# Antibody Fv design against a thiamin transporter membrane protein

The target was a thiamin transporter membrane protein from Gammaproteobacteria, or possibly one domain of it.

Target sequence: MKLYRALCLVAALLGSAVWTQTAQAAEDPALDSATASAVVEQTVNLNQATSAELQLLKGVGPKTAEAIIAWREQEGPFQDVEQLLAIKGIGEKTLQAIRDRLTL

Starting Fv, numbered sequentially along each chain: VH: EVQLVQSGAEVKKPGSSVKVSCKASGGTSKSYSISWVRQAPGQGLEWMGVIIPYLDSINYAQKFQGRVTITADESTSTAYMELSSLRSEDTAVYYCARLSYSKGADKRAYWGQGTLVTVSS VL: NFMLTQPHSVSESPGKTVTISCTRSSGSDDDEFVQWYQQRPGSAPTTVIYEYSKRPSGVPDRFSGSIDSSSNSASLTISGLKTEDEADYYCQSYDGGPTVQVFGGGTKLTVL

This is the structural model for those sequences.
Amino acid sequence: MKLYRALCLVAALLGSAVWTQTAQAAEDPALDSATASAVVEQTVNLNQATSAELQLLKGVGPKTAEAIIAWREQEGPFQDVEQLLAIKGIGEKTLQAIRDRLTL
Amino acid sequence: EVQLVQSGAEVKKPGSSVKVSCKASGGTSKSYSISWVRQAPGQGLEWMGVIIPYLDSINYAQKFQGRVTITADESTSTAYMELSSLRSEDTAVYYCARLSYSKGADKRAYWGQGTLVTVSS
Amino acid sequence: NFMLTQPHSVSESPGKTVTISCTRSSGSDDDEFVQWYQQRPGSAPTTVIYEYSKRPSGVPDRFSGSIDSSSNSASLTISGLKTEDEADYYCQSYDGGPTVQVFGGGTKLTVL
């Protein structure tokens, strides 16, 4: 089996904005909280999410979440969401159902 | 619109091999699969295997494991299926079918015109 | 390692409606999309339904697809039958992702 192309980690940092806070500037708690809450409920960072966070996705159970994490540890960060099709248990229907909730 | 053009018909002797090509035109997606499906005279469609070049993924139906090799050359947009140790039962029309996984792409499968392979002694 | 079972043949008169079933032996049709292909005599297959019920452009709206999760089956329905609809019809789905495809045995539609 050939290895997938590794990509540099810069894209992974951009994809995790929903689940991380940048506490560098003066915070506006109301704006930051509302923005973070809305984005967190709607998106999951595929390259940084924990097993529990991945399991929030429809059609992703514990075994599938573990497979996603194993894949990114072995092959490097996902470069796009279609690479999920390499994960046993993820077909095109599941990908279509979750792709709008995914960030990289 | 994607079009798939396959290589021409072949007549083969038992024990030999055949390699069928499938060239795509009009497609711009890089996330796609090419499946190979055959049809013996008077019979239904029989899936042989698939290649998904973007995922470096190849899989074969158990019946053909060990006799079939599927490859792709992305620079020429051409997939190949090679079937070895041919028998008279391998006489069939061999089809390729292409499916795109890209966001917003046309999700219908596109079929090649078929390649008749006749295995006779 | 599942099967898709279709009736071997169906027939109906022009102008009538026919439904062709495709029953999945294991797993759930809610897990993987079902496609329908039409194959006229001497021709390559063409897609008439994809993703359970979607019609490609150029396919008449008298072709429709559906699923019934309680019976684990998909259906192709052709209304207003025309003699040109006489063909073999195949359903197709997947087993656990895009690398394993399963085809139904095919249904010969005769338009009398």

All structures and changes in binding described here were computed predictions, and none was measured in the laboratory.

## VH CDR-H2 and VL CDR-L1

Candidate 1 combined VH L55F + VL F33P and underperformed the starting design in silico. VH Leu55, in CDR-H2, had rested against target Gln83, Leu85 and Ala86, while VL Phe33, in CDR-L1, had covered target Glu92, Lys93 and Gln96. The candidate could not be placed reliably on the target. A bulkier ring may have crowded the first patch, or proline may have left the second bare and bent its loop, but the two effects could not be separated.

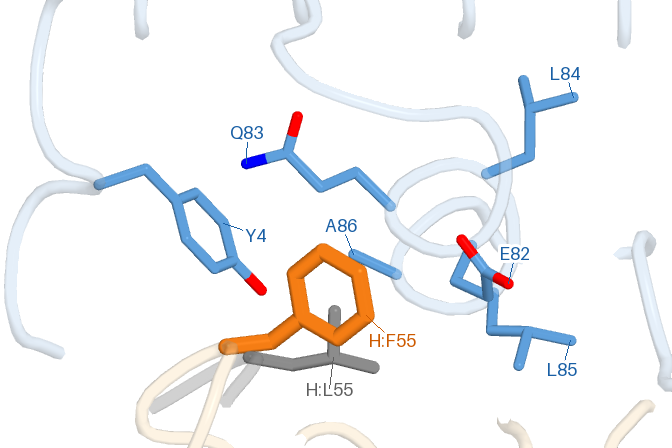
VH L55F is overlaid on the earlier design's pose near target Gln83, Leu85 and Ala86, with the old side chain gray, the new one orange and target residues blue. Dashes in these pictures mark polar contacts in a single prediction; a bond that most other predictions lack is treated as absent in the text.

Candidate 2, VH Y54D in CDR-H2, scored below the starting design. Tyrosine had hydrogen-bonded to target Asp80 and lain against Asp80 and Gln83; with aspartate, the binding geometry was uncertain. The mutation removed a ring and brought negative charge toward an acidic surface, either of which could have been costly.

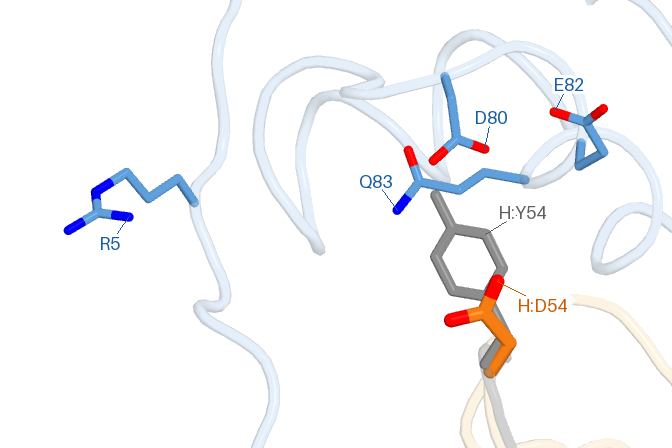
VH Y54D is shown with target Arg5, Asp80, Glu82 and Gln83.

Candidate 3 carried VH Y54F and outperformed the starting design in silico, becoming the current lead. The hydrogen bond to target Asp80 disappeared with the hydroxyl, the pose shifted, and the ring settled against target Glu82 and Gln83. Even polar side chains offer carbon surfaces for packing, and covering these apparently mattered more than keeping the hydrogen bond.

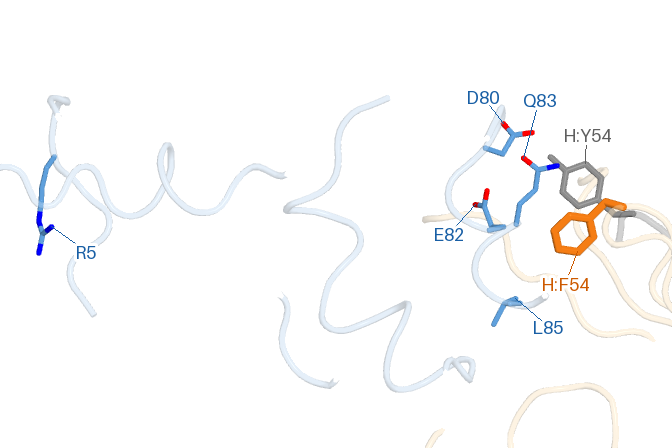
VH Y54F appears beside target Asp80, Glu82, Gln83 and Leu85.

## CDR-H3, CDR-L1 and CDR-H2 side chains

Candidate 4 introduced VH K103W in CDR-H3 and scored far below the current lead. In the lead, lysine lay along target Arg99 and formed a salt bridge with target Asp100. Tryptophan gave no dependable model of the complex. Its rigid, neutral ring was probably a poor substitute for a flexible chain with a charged tip.

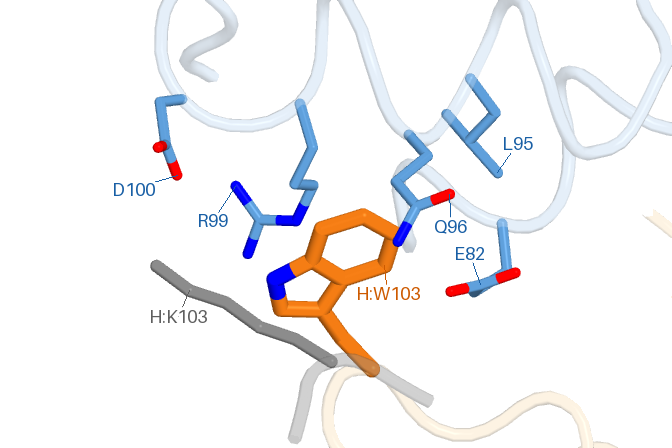
VH K103W is shown with target Glu82, Gln96, Arg99 and Asp100.

With VL D30Y in CDR-L1, candidate 5 underperformed the current lead by a wide margin in silico. The aspartate residue had made a backbone hydrogen bond with target Lys93, and the mutant's placement was unresolved. A backbone bond need not depend on side-chain identity, so that contact alone did not explain the result. Tyrosine may have distorted the loop or removed a helpful negative charge near the lysine.

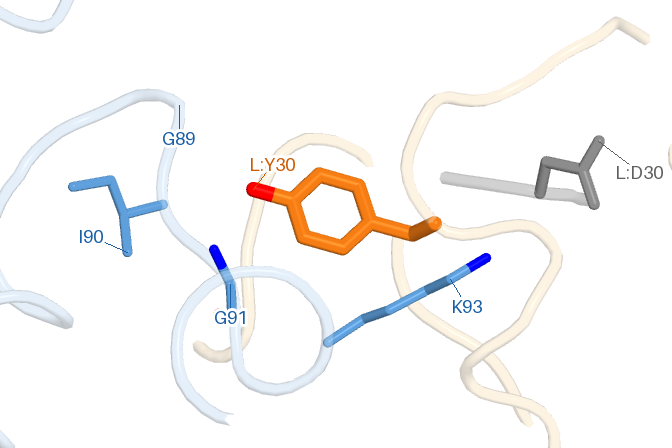
VL D30Y is superimposed on the earlier pose beside target Gly89, Ile90, Gly91 and Lys93.

Candidate 6, VH F54G, scored far below the current lead. Glycine removed the ring that had covered target Glu82 and Gln83, and no trustworthy pose emerged. This supported a packing role for the ring, although extra flexibility in CDR-H2 could also have contributed.

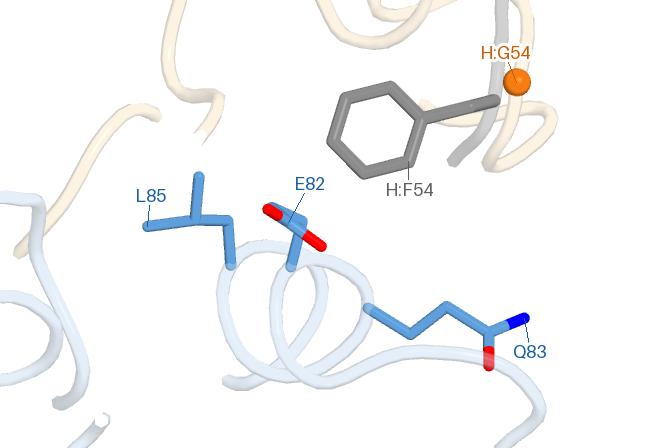
VH F54G is shown with target Glu82, Gln83 and Leu85.

Candidate 7 carried VH K103R and scored about level with the current lead, so lysine was retained. Arginine preserved the packing against target Arg99 and the salt bridge to Asp100. It added a backbone hydrogen bond with target Glu82 but also brought its positive charge close to Arg99. The gain and the repulsion may have roughly cancelled.

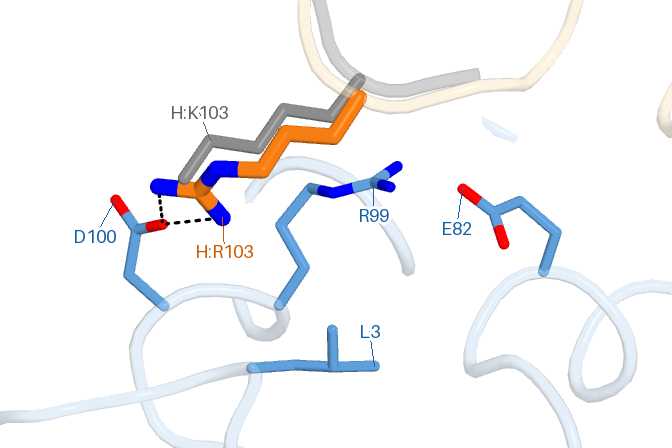
VH K103R appears among target Leu3, Glu82, Arg99 and Asp100.

## Around target Ala86 and Arg99

Candidate 8 paired VH S57I + VL D29I and scored above the current lead, so both mutations were carried forward. Neither original residue had touched the target consistently. VH Ile57, in CDR-H2, now reached target Ala86, whereas VL Ile29, in CDR-L1, still lacked a stable contact. Elsewhere, VL Gly96 regained a backbone hydrogen bond with target Gly89 seen in the starting design, and VH Ser31 lost contact with target Glu82. Hydrophobic packing against alanine was a plausible source of the gain, but neither mutation was tested alone.

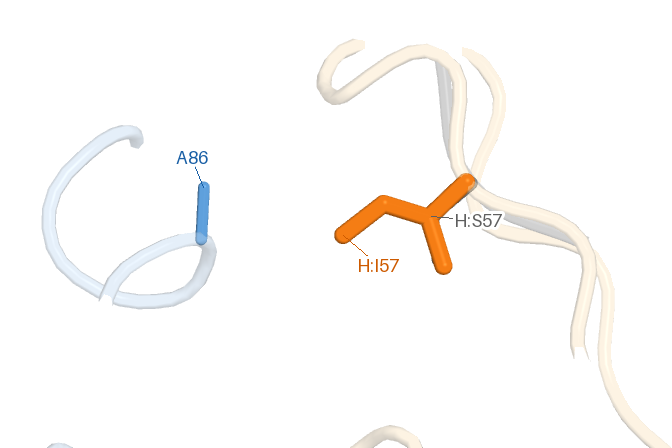
VH S57I is shown beside target Ala86.

In candidate 9, VH L55V + VH K107T scored far below the current lead. Leucine had spanned target Gln83, Leu85 and Ala86. The CDR-H3 lysine had formed a salt bridge with target Glu92 while sitting near the like charge of Arg99. The new contacts could not be assigned with confidence. Valine's shorter reach, the loss of the charge pair, or both might have outweighed any relief from repulsion.

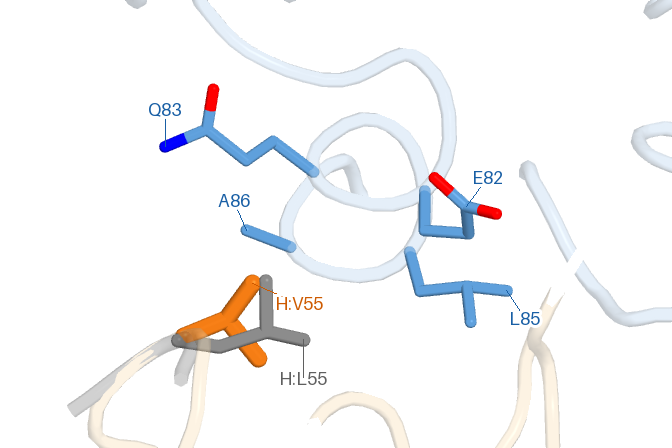
VH L55V appears with target Glu82, Gln83, Leu85 and Ala86.

Candidate 10, VH K103E, underperformed the current lead in silico. Glutamate still lay against target Arg99 and now formed a salt bridge with it, but lysine's bridge to target Asp100 gave way to a close approach of negative charges. Of these two oppositely charged neighbours, Asp100 seemed the more useful partner, consistent with lysine and arginine scoring alike.

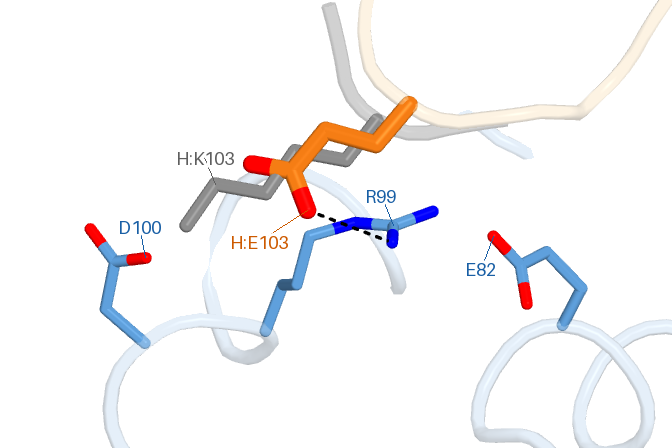
VH K103E is shown with target Glu82, Arg99 and Asp100.

Candidate 11 introduced VH I57F and scored far below the current lead. Isoleucine had packed against target Ala86, but phenylalanine made no persistent contact with the target. Hydrophobicity alone therefore appeared insufficient: a branched aliphatic chain may have fitted where a broad, flat ring could not.

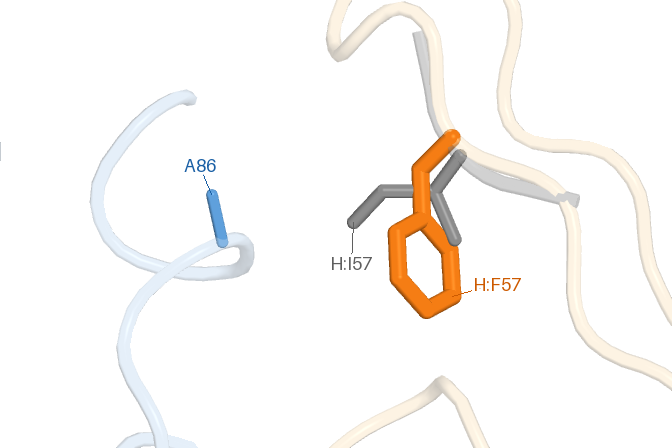
VH I57F appears next to target Ala86.

## CDR-H2, CDR-L2 and CDR-L3

Candidate 12 combined VH L55G + VL K54Y and greatly underperformed the current lead in silico. VH Leu55 had contacted target Gln83, Leu85 and Ala86, whereas VL Lys54, in CDR-L2, had only grazed target Gln96. No reliable arrangement of the complex was found. Losing the leucine side chain seemed the likelier cause, although the accompanying tyrosine could not be excluded.

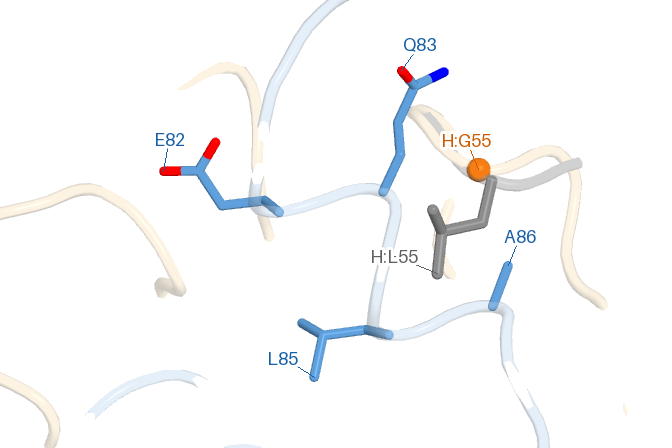
VH L55G is laid onto the earlier pose with target Glu82, Gln83, Leu85 and Ala86.

Candidate 13, VH F54R, scored far below the current lead. Arginine formed a salt bridge with target Asp80 but gave up the ring's packing against target Glu82 and Gln83. As with tyrosine, a polar link to Asp80 seemed less valuable than a well-seated ring, perhaps because charged groups must shed water to pair.

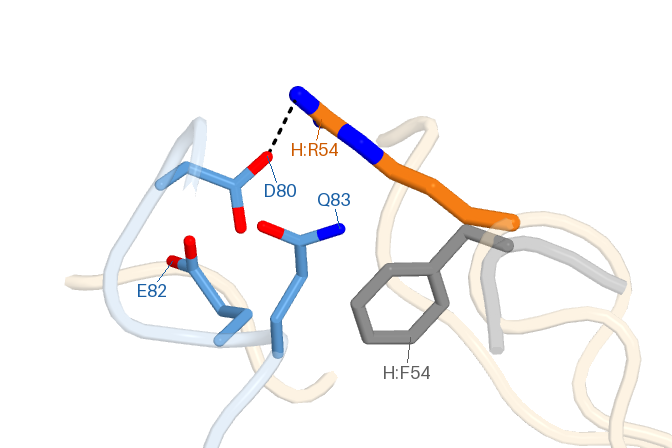
VH F54R is shown with target Asp80, Glu82 and Gln83.

With VL P98F in CDR-L3, candidate 14 heavily underperformed the current lead in silico. Proline had rested on target Leu85, and the phenylalanine variant had no well-defined pose. The larger side chain may have crowded a patch shared with VH Leu55 and VH Tyr101, or the loop may have needed proline's backbone constraint.

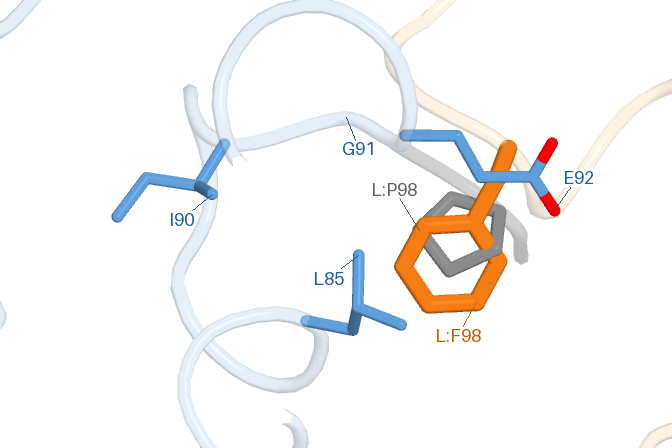
VL P98F appears beside target Leu85, Ile90, Gly91 and Glu92.

Candidate 15 carried VL Y52D in CDR-L2 and scored above the current lead, which it replaced. Tyrosine had packed against target Lys93 and hydrogen-bonded to it; aspartate formed a salt bridge with it instead. VH Tyr101 also gained a backbone hydrogen bond with target Arg99. At this position, a complementary charge apparently served better than aromatic surface.

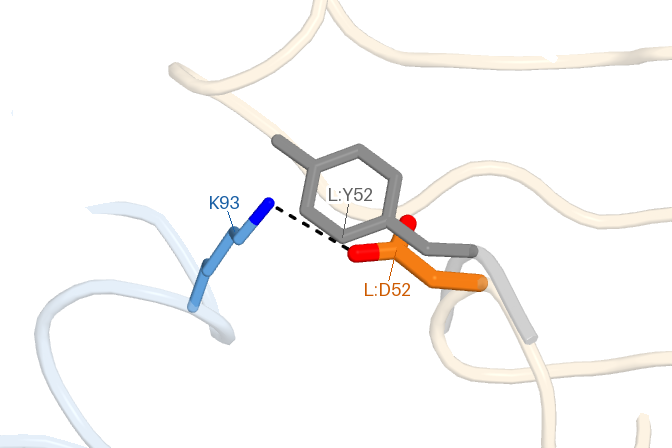
VL Y52D is shown with target Lys93.

## The whole interface

Candidate 15 was the best design overall, carrying VH Y54F + VH S57I + VL D29I + VL Y52D. It scored far above the starting design, and its interface was predicted with moderate confidence.

Final Fv: VH: EVQLVQSGAEVKKPGSSVKVSCKASGGTSKSYSISWVRQAPGQGLEWMGVIIPFLDIINYAQKFQGRVTITADESTSTAYMELSSLRSEDTAVYYCARLSYSKGADKRAYWGQGTLVTVSS VL: NFMLTQPHSVSESPGKTVTISCTRSSGSIDDEFVQWYQQRPGSAPTTVIYEDSKRPSGVPDRFSGSIDSSSNSASLTISGLKTEDEADYYCQSYDGGPTVQVFGGGTKLTVL

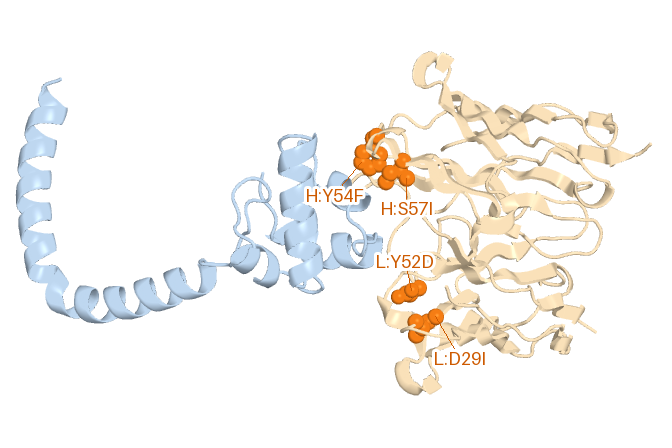
The final complex is shown with the target pale blue, the binder pale orange and side chains differing from the start as orange spheres.

Against the helical target surface from Glu82 to Ala86, the predictions favored closely fitting hydrophobic side chains: phenylalanine at VH 54, leucine at VH 55 and isoleucine at VH 57. Support for leucine was less direct because it was only ever mutated alongside another residue. VL Pro98 and VH Tyr101 completed the packing around target Leu85.

Along the target stretch from Glu92 to Asp100, they favored matched charges: aspartate at VL 52 for target Lys93, and lysine or arginine at VH 103 for target Asp100. VL Phe33 supplied aromatic packing there, while VL Asp30 and VL Gly96 made backbone hydrogen bonds with target Lys93 and Gly89, respectively.

The predictions disfavored glycine, aspartate or arginine at VH 54, charge reversal at VH 103, and the bulky aromatics tried at VH 57, VH 103, VL 30 and VL 98. A new salt bridge was favored at target Lys93, but not where it displaced the VH Phe54 ring or the existing bridge to target Asp100.